Client: The target is a HutD family protein from Fluviicola, with this sequence: MKILTEADFRSSTWSGGTTTQLIISPEGASLEERNFDWRISTAVVKTEVSDFTVFHGYERILIPLKGKLEMEHRTPNGVIRQDVSEFELARFSGEWSTKGKGKITDFNIFFKPVYHPKLHISHFSGETEVVLPETTDMVFLESGSCTAGIRFIHAPALLLIEDSEKVQLACSKDSRIISIELDLVD

The starting nanobody is: EVQLVESGGGLVQAGGSLRLFCAASGFTVSSSYMAWLRQAPGKRREWVALIKPSGRTRYAKSVKDRFTISRDNAKNTVSLQMNSLKPEDTAIYFCAKGLRYGLLGSASWGQGTQVTVSS

Co-folded model of the target and the binder:
Amino acid sequence: MKILTEADFRSSTWSGGTTTQLIISPEGASLEERNFDWRISTAVVKTEVSDFTVFHGYERILIPLKGKLEMEHRTPNGVIRQDVSEFELARFSGEWSTKGKGKITDFNIFFKPVYHPKLHISHFSGETEVVLPETTDMVFLESGSCTAGIRFIHAPALLLIEDSEKVQLACSKDSRIISIELDLVD
Amino acid sequence: EVQLVESGGGLVQAGGSLRLFCAASGFTVSSSYMAWLRQAPGKRREWVALIKPSGRTRYAKSVKDRFTISRDNAKNTVSLQMNSLKPEDTAIYFCAKGLRYGLLGSASWGQGTQVTVSS
Repeated sequence: MKILTEADFRSSTWSGGTTTQLIISPEGASLEERNFDWRISTAVVKTEVSDFTVFHGYERILIPLKGKLEMEHRTPNGVIRQDVSEFELARFSGEWSTKGKGKITDFNIFFKPVYHPKLHISHFSGETEVVLPETTDMVFLESGSCTAGIRFIHAPALLLIEDSEKVQLACSKDSRIISIELDLVD
Repeated sequence: EVQLVESGGGLVQAGGSLRLFCAASGFTVSSSYMAWLRQAPGKRREWVALIKPSGRTRYAKSVKDRFTISRDNAKNTVSLQMNSLKPEDTAIYFCAKGLRYGLLGSASWGQGTQVTVSS
């Protein structure tokens, strides 16, 4: 298991907020060059209205971590409205022209259509021991803290799980995790 | 440096068989996620088969029961046995590393090997 922490993340500030890249794959790829397979980030959006950057050839998953988001997607087949509440998952095309309403903190995955990421959000109101499914590829510790064996982990952190690795987390009260299975489209 | 070299492509009649090979260097195949992908002209690249470090395999529905991914740890190679080939299988086939954490751009793909299935 590899643990990425704030020291490993790359943050940037822009006129509408702050974006933090948690991981991009493959290593050395960049959002600007659009040469990545998938990318995971968080963002704090401080503006009420946002125009999303178009990413041809990519799909998106967005989860509001704080606040809610009202989206309008302009697609070749017309306009689609998609509203998403805190900790709800929105999946949509990166090729669409999307306008969002709401000041939010969000979690994002961009990915090529060959991928089918499966996400599960867990909130632990009390101290909880969690045995991760063997299909789990990554865990984002969004809030709180956990212990994996002798390792103590504070949010925010991204846990990279090796295949066949069995992982048990002892999570603190009021912890939240996002478990990610990075699967392929059937 | 990671390098992947595909081979074994060619022209084959529908219903025939072909075996593709991927020679890997700069990493250990047995400890990696390895995949075959394919791209037909004018189409998006699609996955075909996957082998995990554990040895578990997965296949796209279009090739299930016809194609078999395997690896040779001693030779550090991955292969794709393709049986009952159809004209729809015509594509450039690519070997890829690290699908779980992504592909290493075009440098983590080989040049590909052309498979052409005639009707």

Consultant: Every structure and outcome I describe is a computed prediction, unverified by measurement.

Client: Numbering each chain sequentially, the first round is G102N, in the binder's CDR3. What happens?

Consultant: Predicted binding is about the same, so the starting design remains the incumbent, the best so far. Asparagine puts a polar amide where glycine has no side chain, but the model cannot place either version on the target reliably, so there are no contacts to compare.

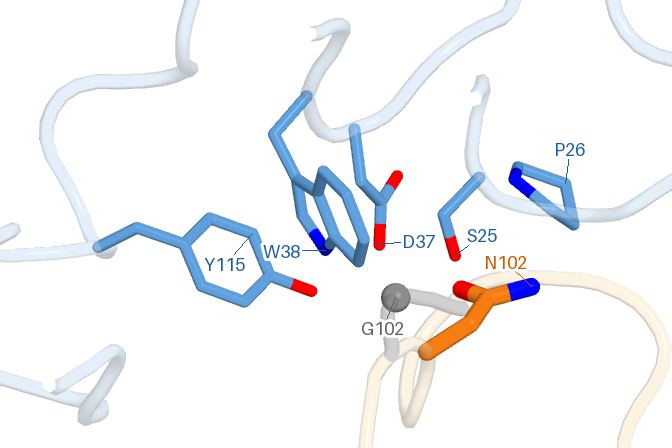
G102N, with the old residue in gray, the new side chain in orange, and target residues including Ser25, Trp38 and Tyr115 in blue. Throughout, dashed lines are the polar contacts of just the one model drawn; the text follows the consensus of the predictions, so the two can differ.

Client: What about G102N+L103I, which also changes the next residue?

Consultant: Again there is no real change in predicted binding, and neither mutation is kept. Isoleucine is as large and hydrophobic as leucine but branches closer to the backbone. How the nanobody sits on the target remains uncertain.

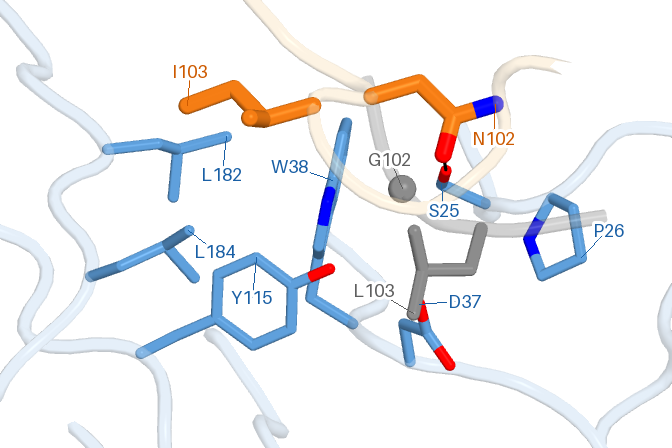
G102N+L103I, with target residues including Ser25, Trp38, Tyr115 and Leu184.

Client: And Y101V, in the same loop?

Consultant: It is predicted to bind worse, and is dropped. Valine gives up tyrosine's aromatic ring and hydroxyl. That may remove useful surface, although without a dependable binding geometry for either design I cannot point to a lost contact.

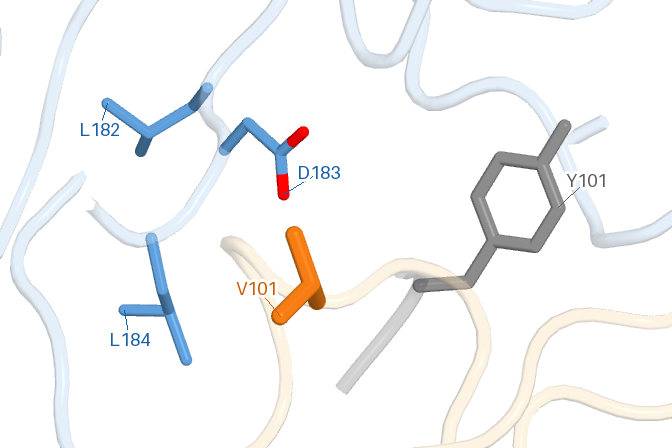
Y101V, with the old binder laid onto the new pose beside target Leu182, Asp183 and Leu184.

Client: What does L103I do alone?

Consultant: It is predicted to bind about as well as the incumbent, which stays. The model settles on no placement with either isomer, so this says little about which shape a well-formed interface would prefer.

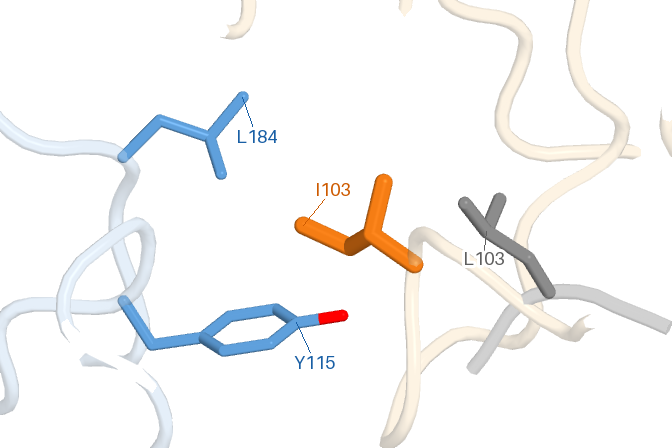
L103I, with the old binder laid onto the new pose beside target Tyr115 and Leu184.

Client: Next is R100G, also in CDR3.

Consultant: By the model, that variant is less likely to bind, so Arg100 stays. Glycine removes a long, positively charged side chain and loosens the backbone. Either could matter, but neither complex is defined well enough to tell.

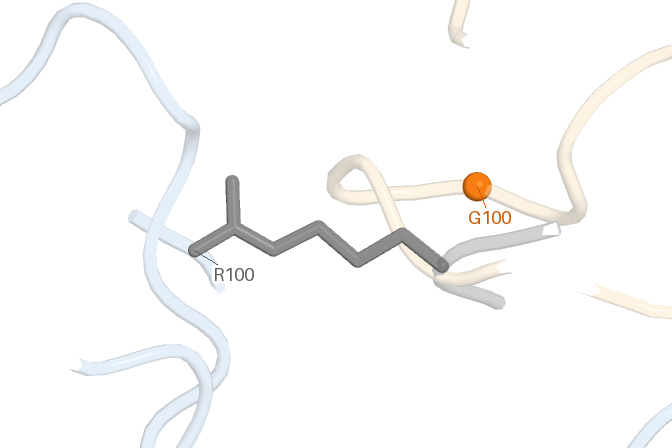
R100G, with the old binder laid onto the new pose and no target residue near enough to draw.

Client: How does G105I fare, further along the loop?

Consultant: Predicted binding is weaker, and the glycine is retained. A bulky, branched residue could restrict loop shapes that glycine allows. That is an inference from general chemistry, since the docking is unresolved both before and after.

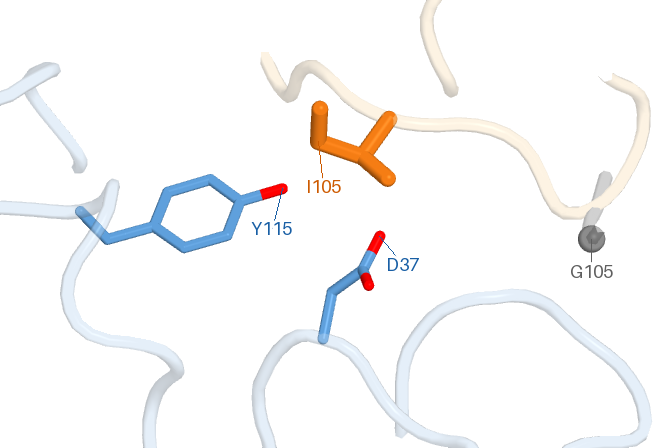
G105I, with the old binder laid onto the new pose beside target Asp37 and Tyr115.

Client: And L99I, near the start of CDR3?

Consultant: This one is predicted to bind better and becomes the incumbent. The nanobody now takes up a credible position, with its Ile99 resting against target Pro26. A hydrophobic side chain suits proline's nonpolar ring, but leucine is hydrophobic too, so the contact alone does not explain the gain. Branching nearer the backbone may help set the loop's shape.

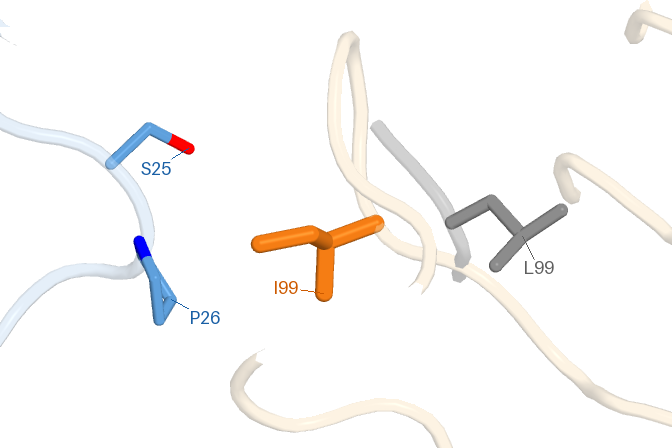
L99I, with the old binder laid onto the new pose beside target Ser25 and Pro26.

Client: From there, what about P53H+I99R, which changes CDR2 and revisits position 99?

Consultant: The pair is predicted to bind more tightly, and both mutations carry forward. Binder Pro53 lies against target Asp163, whereas His53, whose ring can donate or accept hydrogen bonds, forms one with target Glu134 and contacts Ser164. At binder position 99, arginine gives up the contact with Pro26 and finds no lasting partner.

The nanobody also shifts. Its Ser54 loses hydrogen bonds to target Asp163, and its Arg56 loses a salt bridge to Glu134. In exchange, binder Arg100 gains hydrogen bonds to the target backbone at Glu134 and Thr136 and settles against Asp137. That new seating may be the real benefit, but neither mutation can be credited separately.

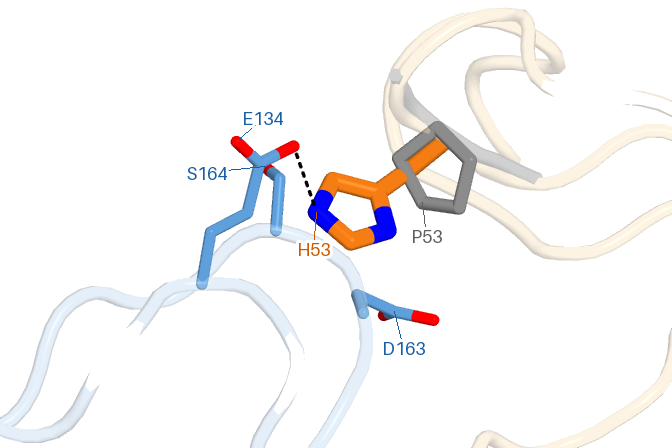
P53H, with the old binder laid onto the new pose beside target Glu134, Asp163 and Ser164.

Client: What does L103Q do to this incumbent's CDR3?

Consultant: It makes predicted binding far weaker, and is discarded. Binder Leu103 packs against target Asp183 and Leu184, while the glutamine variant has no reliable placement at all. A polar amide is probably a poor substitute beside the target's leucine, where it would shed water without an obvious hydrogen-bond partner.

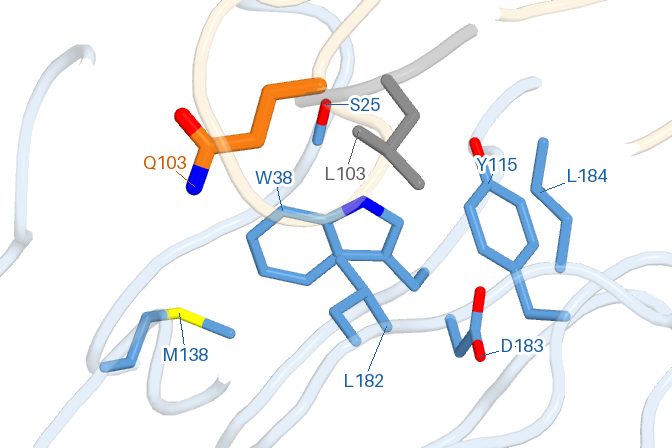
L103Q, with the variant laid onto the earlier pose among target residues including Trp38, Leu182, Asp183 and Leu184.

Client: The next round is R100K.

Consultant: The variant is predicted to bind far worse, so arginine stays. In the incumbent, Arg100 makes a salt bridge with target Asp137, hydrogen-bonds to the backbone of Glu134, Thr136 and Asp163, and lies along Ile161 and Glu162. With lysine, the model no longer finds a convincing complex.

Lysine keeps the positive charge, so charge alone seems insufficient. Arginine's flat guanidinium group can donate hydrogen bonds across a wider span than lysine's amine, which plausibly lets it bridge these target loops.

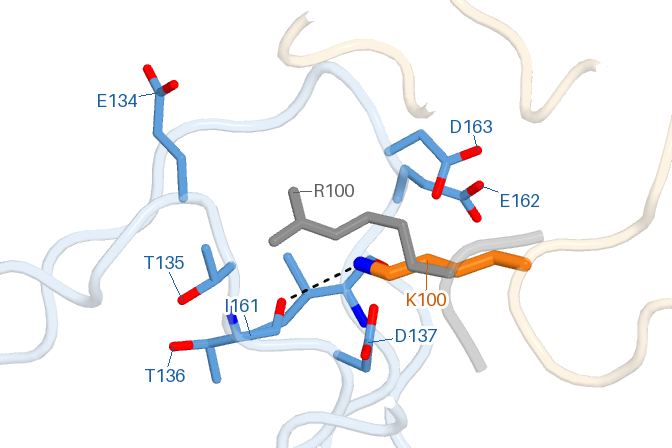
R100K, with target residues including Glu134, Thr136, Asp137 and Asp163.

Client: What about R56M+R58E, both in CDR2?

Consultant: By the model, it is far less likely to bind, and neither mutation is kept. Binder Arg56 only grazes target Thr135 and Asp183, but Arg58 forms salt bridges with Asp183 and Asp186. After the change, the binding geometry is uncertain. Putting a negative glutamate beside those aspartates is a plausible cause, though this round cannot separate it from the loss of Arg56.

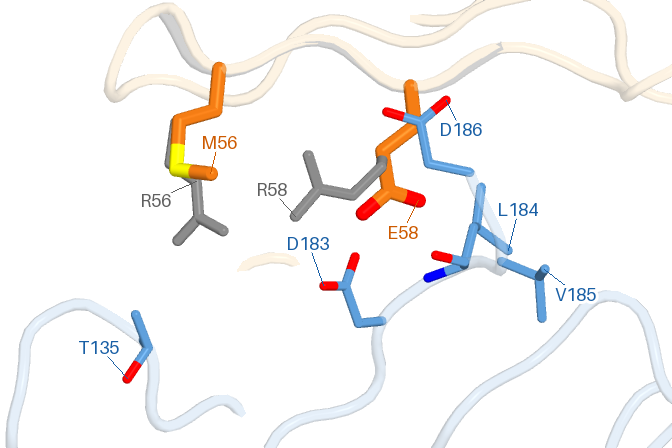
R56M+R58E, with the variant laid onto the earlier pose near target residues including Thr135, Asp183 and Asp186.

Client: Back in CDR3, how does L104M do?

Consultant: It is predicted to bind more weakly, so the incumbent stands. Binder Leu104 nestles against a hydrophobic patch of target Val114, Tyr115 and Leu184. Methionine contacts target Asp37 instead. Both side chains are nonpolar, but the longer, more flexible one appears to trade a well-matched patch for a charged neighbour that offers it less.

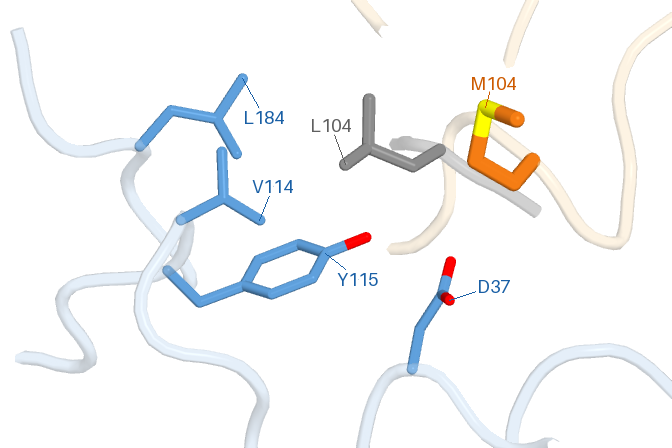
L104M, with target Asp37, Val114, Tyr115 and Leu184.

Client: And R100H?

Consultant: Predicted binding is far weaker, and Arg100 is again retained. Its salt bridge to target Asp137 and its hydrogen bonds to the target backbone give way to a complex the model cannot pin down. Histidine is shorter and mostly uncharged at neutral pH. Together with the lysine result, this suggests the site needs arginine's reach, charge and hydrogen-bonding geometry in combination.

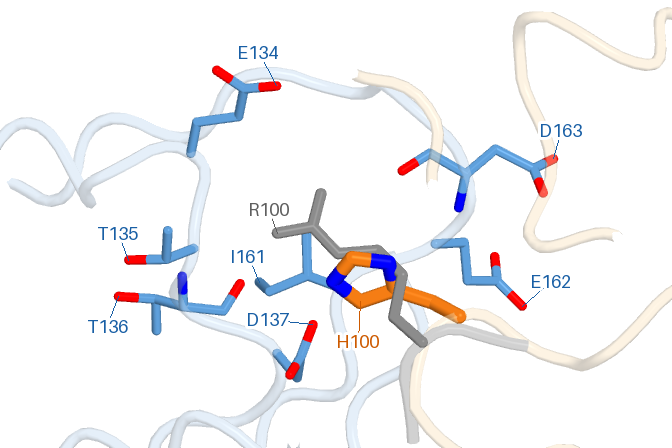
R100H, with the variant laid onto the earlier pose near target residues including Glu134, Asp137 and Asp163.

Client: What happens next door with Y101N?

Consultant: That design is predicted to bind much more weakly and is set aside. Binder Tyr101 sits against target Trp38, Met138 and Leu160, and its backbone hydrogen-bonds to Trp38. With asparagine, no trustworthy arrangement emerges. Asparagine could in principle make the same backbone bond, so the likely loss is the large ring covering that hydrophobic surface. The earlier valine result fits this reading.

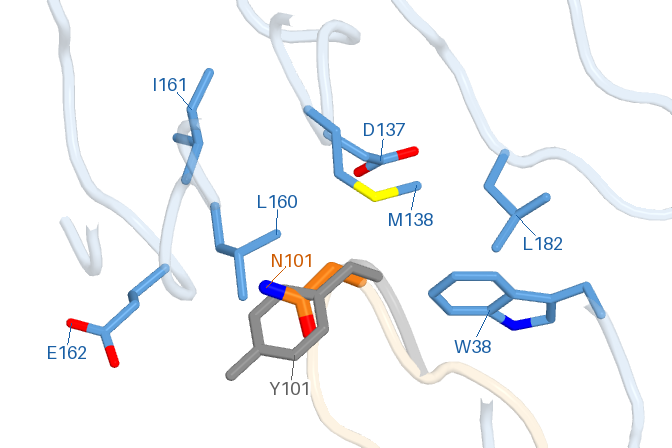
Y101N, with target residues including Trp38, Met138 and Leu160.

Client: And G102D, one position along?

Consultant: Predicted binding is stronger, making this the new incumbent. Binder Gly102 only brushes target Ser25 and Trp38, whereas Asp102 hydrogen-bonds to both and packs against the tryptophan. A carboxylate is a good acceptor for donors such as a serine hydroxyl or an indole NH. Nearby, binder Arg100 gains a hydrogen bond to the backbone of target Glu165, and binder Tyr101 gains one to target Lys2, suggesting a better-seated loop.

Asparagine at this position makes no clear difference in the starting design. The backgrounds differ, though, so we cannot conclude that the negative charge is what counts.

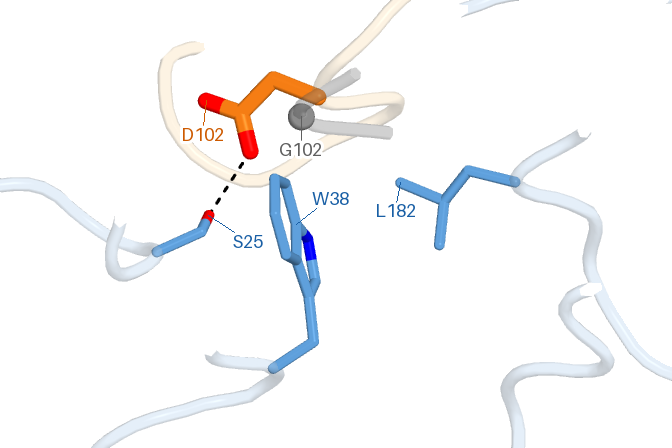
G102D, with target Ser25, Trp38 and Leu182.

Client: Which design comes out best overall?

Consultant: The one carrying P53H+L99R+G102D relative to the start. It is predicted to bind far better than the starting nanobody, with moderate confidence in the modelled interface.

Its sequence is: EVQLVESGGGLVQAGGSLRLFCAASGFTVSSSYMAWLRQAPGKRREWVALIKHSGRTRYAKSVKDRFTISRDNAKNTVSLQMNSLKPEDTAIYFCAKGRRYDLLGSASWGQGTQVTVSS

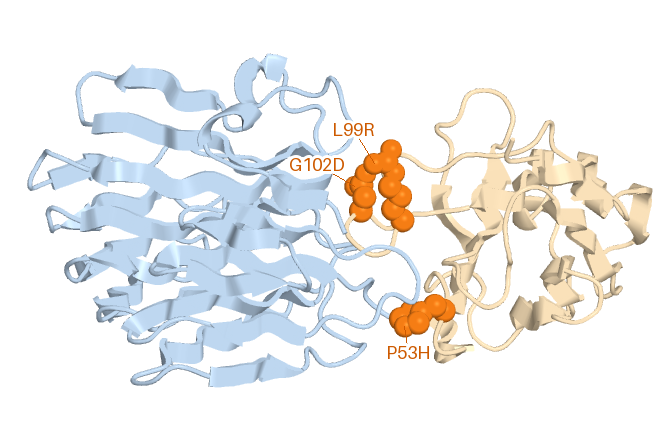
The whole final complex, with the target in pale blue, the binder in pale orange and the side chains of P53H+L99R+G102D as orange spheres.

Client: So what does this target want from a binder?

Consultant: The predictions favor a CDR3 that combines precise polar contacts with hydrophobic packing. Binder position 100 needs arginine, to pair with target Asp137 and grip the surrounding backbone. Position 101 suits a large aromatic residue against target Met138 and Leu160, and 102 suits aspartate, bonding to target Ser25 and Trp38. Leucine at 103 covers target Leu182 to Leu184. Leucine is also preferred over methionine at 104, although it is not among the final design's main contacts.

Outside that loop, the model favors positive side chains facing the target's acidic tail: binder Lys52 pairs with Glu181 and Asp183, and binder Arg58 with Asp183. Binder Trp47 and Leu50 cover target Leu184, binder Lys97 pairs with target Asp163, and binder His53 rests on target Ser164. None of these positions is tested alone.

The predictions argue against replacing Arg100, even with lysine, shrinking Tyr101, making position 103 polar, or exchanging the CDR2 arginines together for neutral and acidic residues. Bulk at position 105 is also disfavored, at least in the starting design.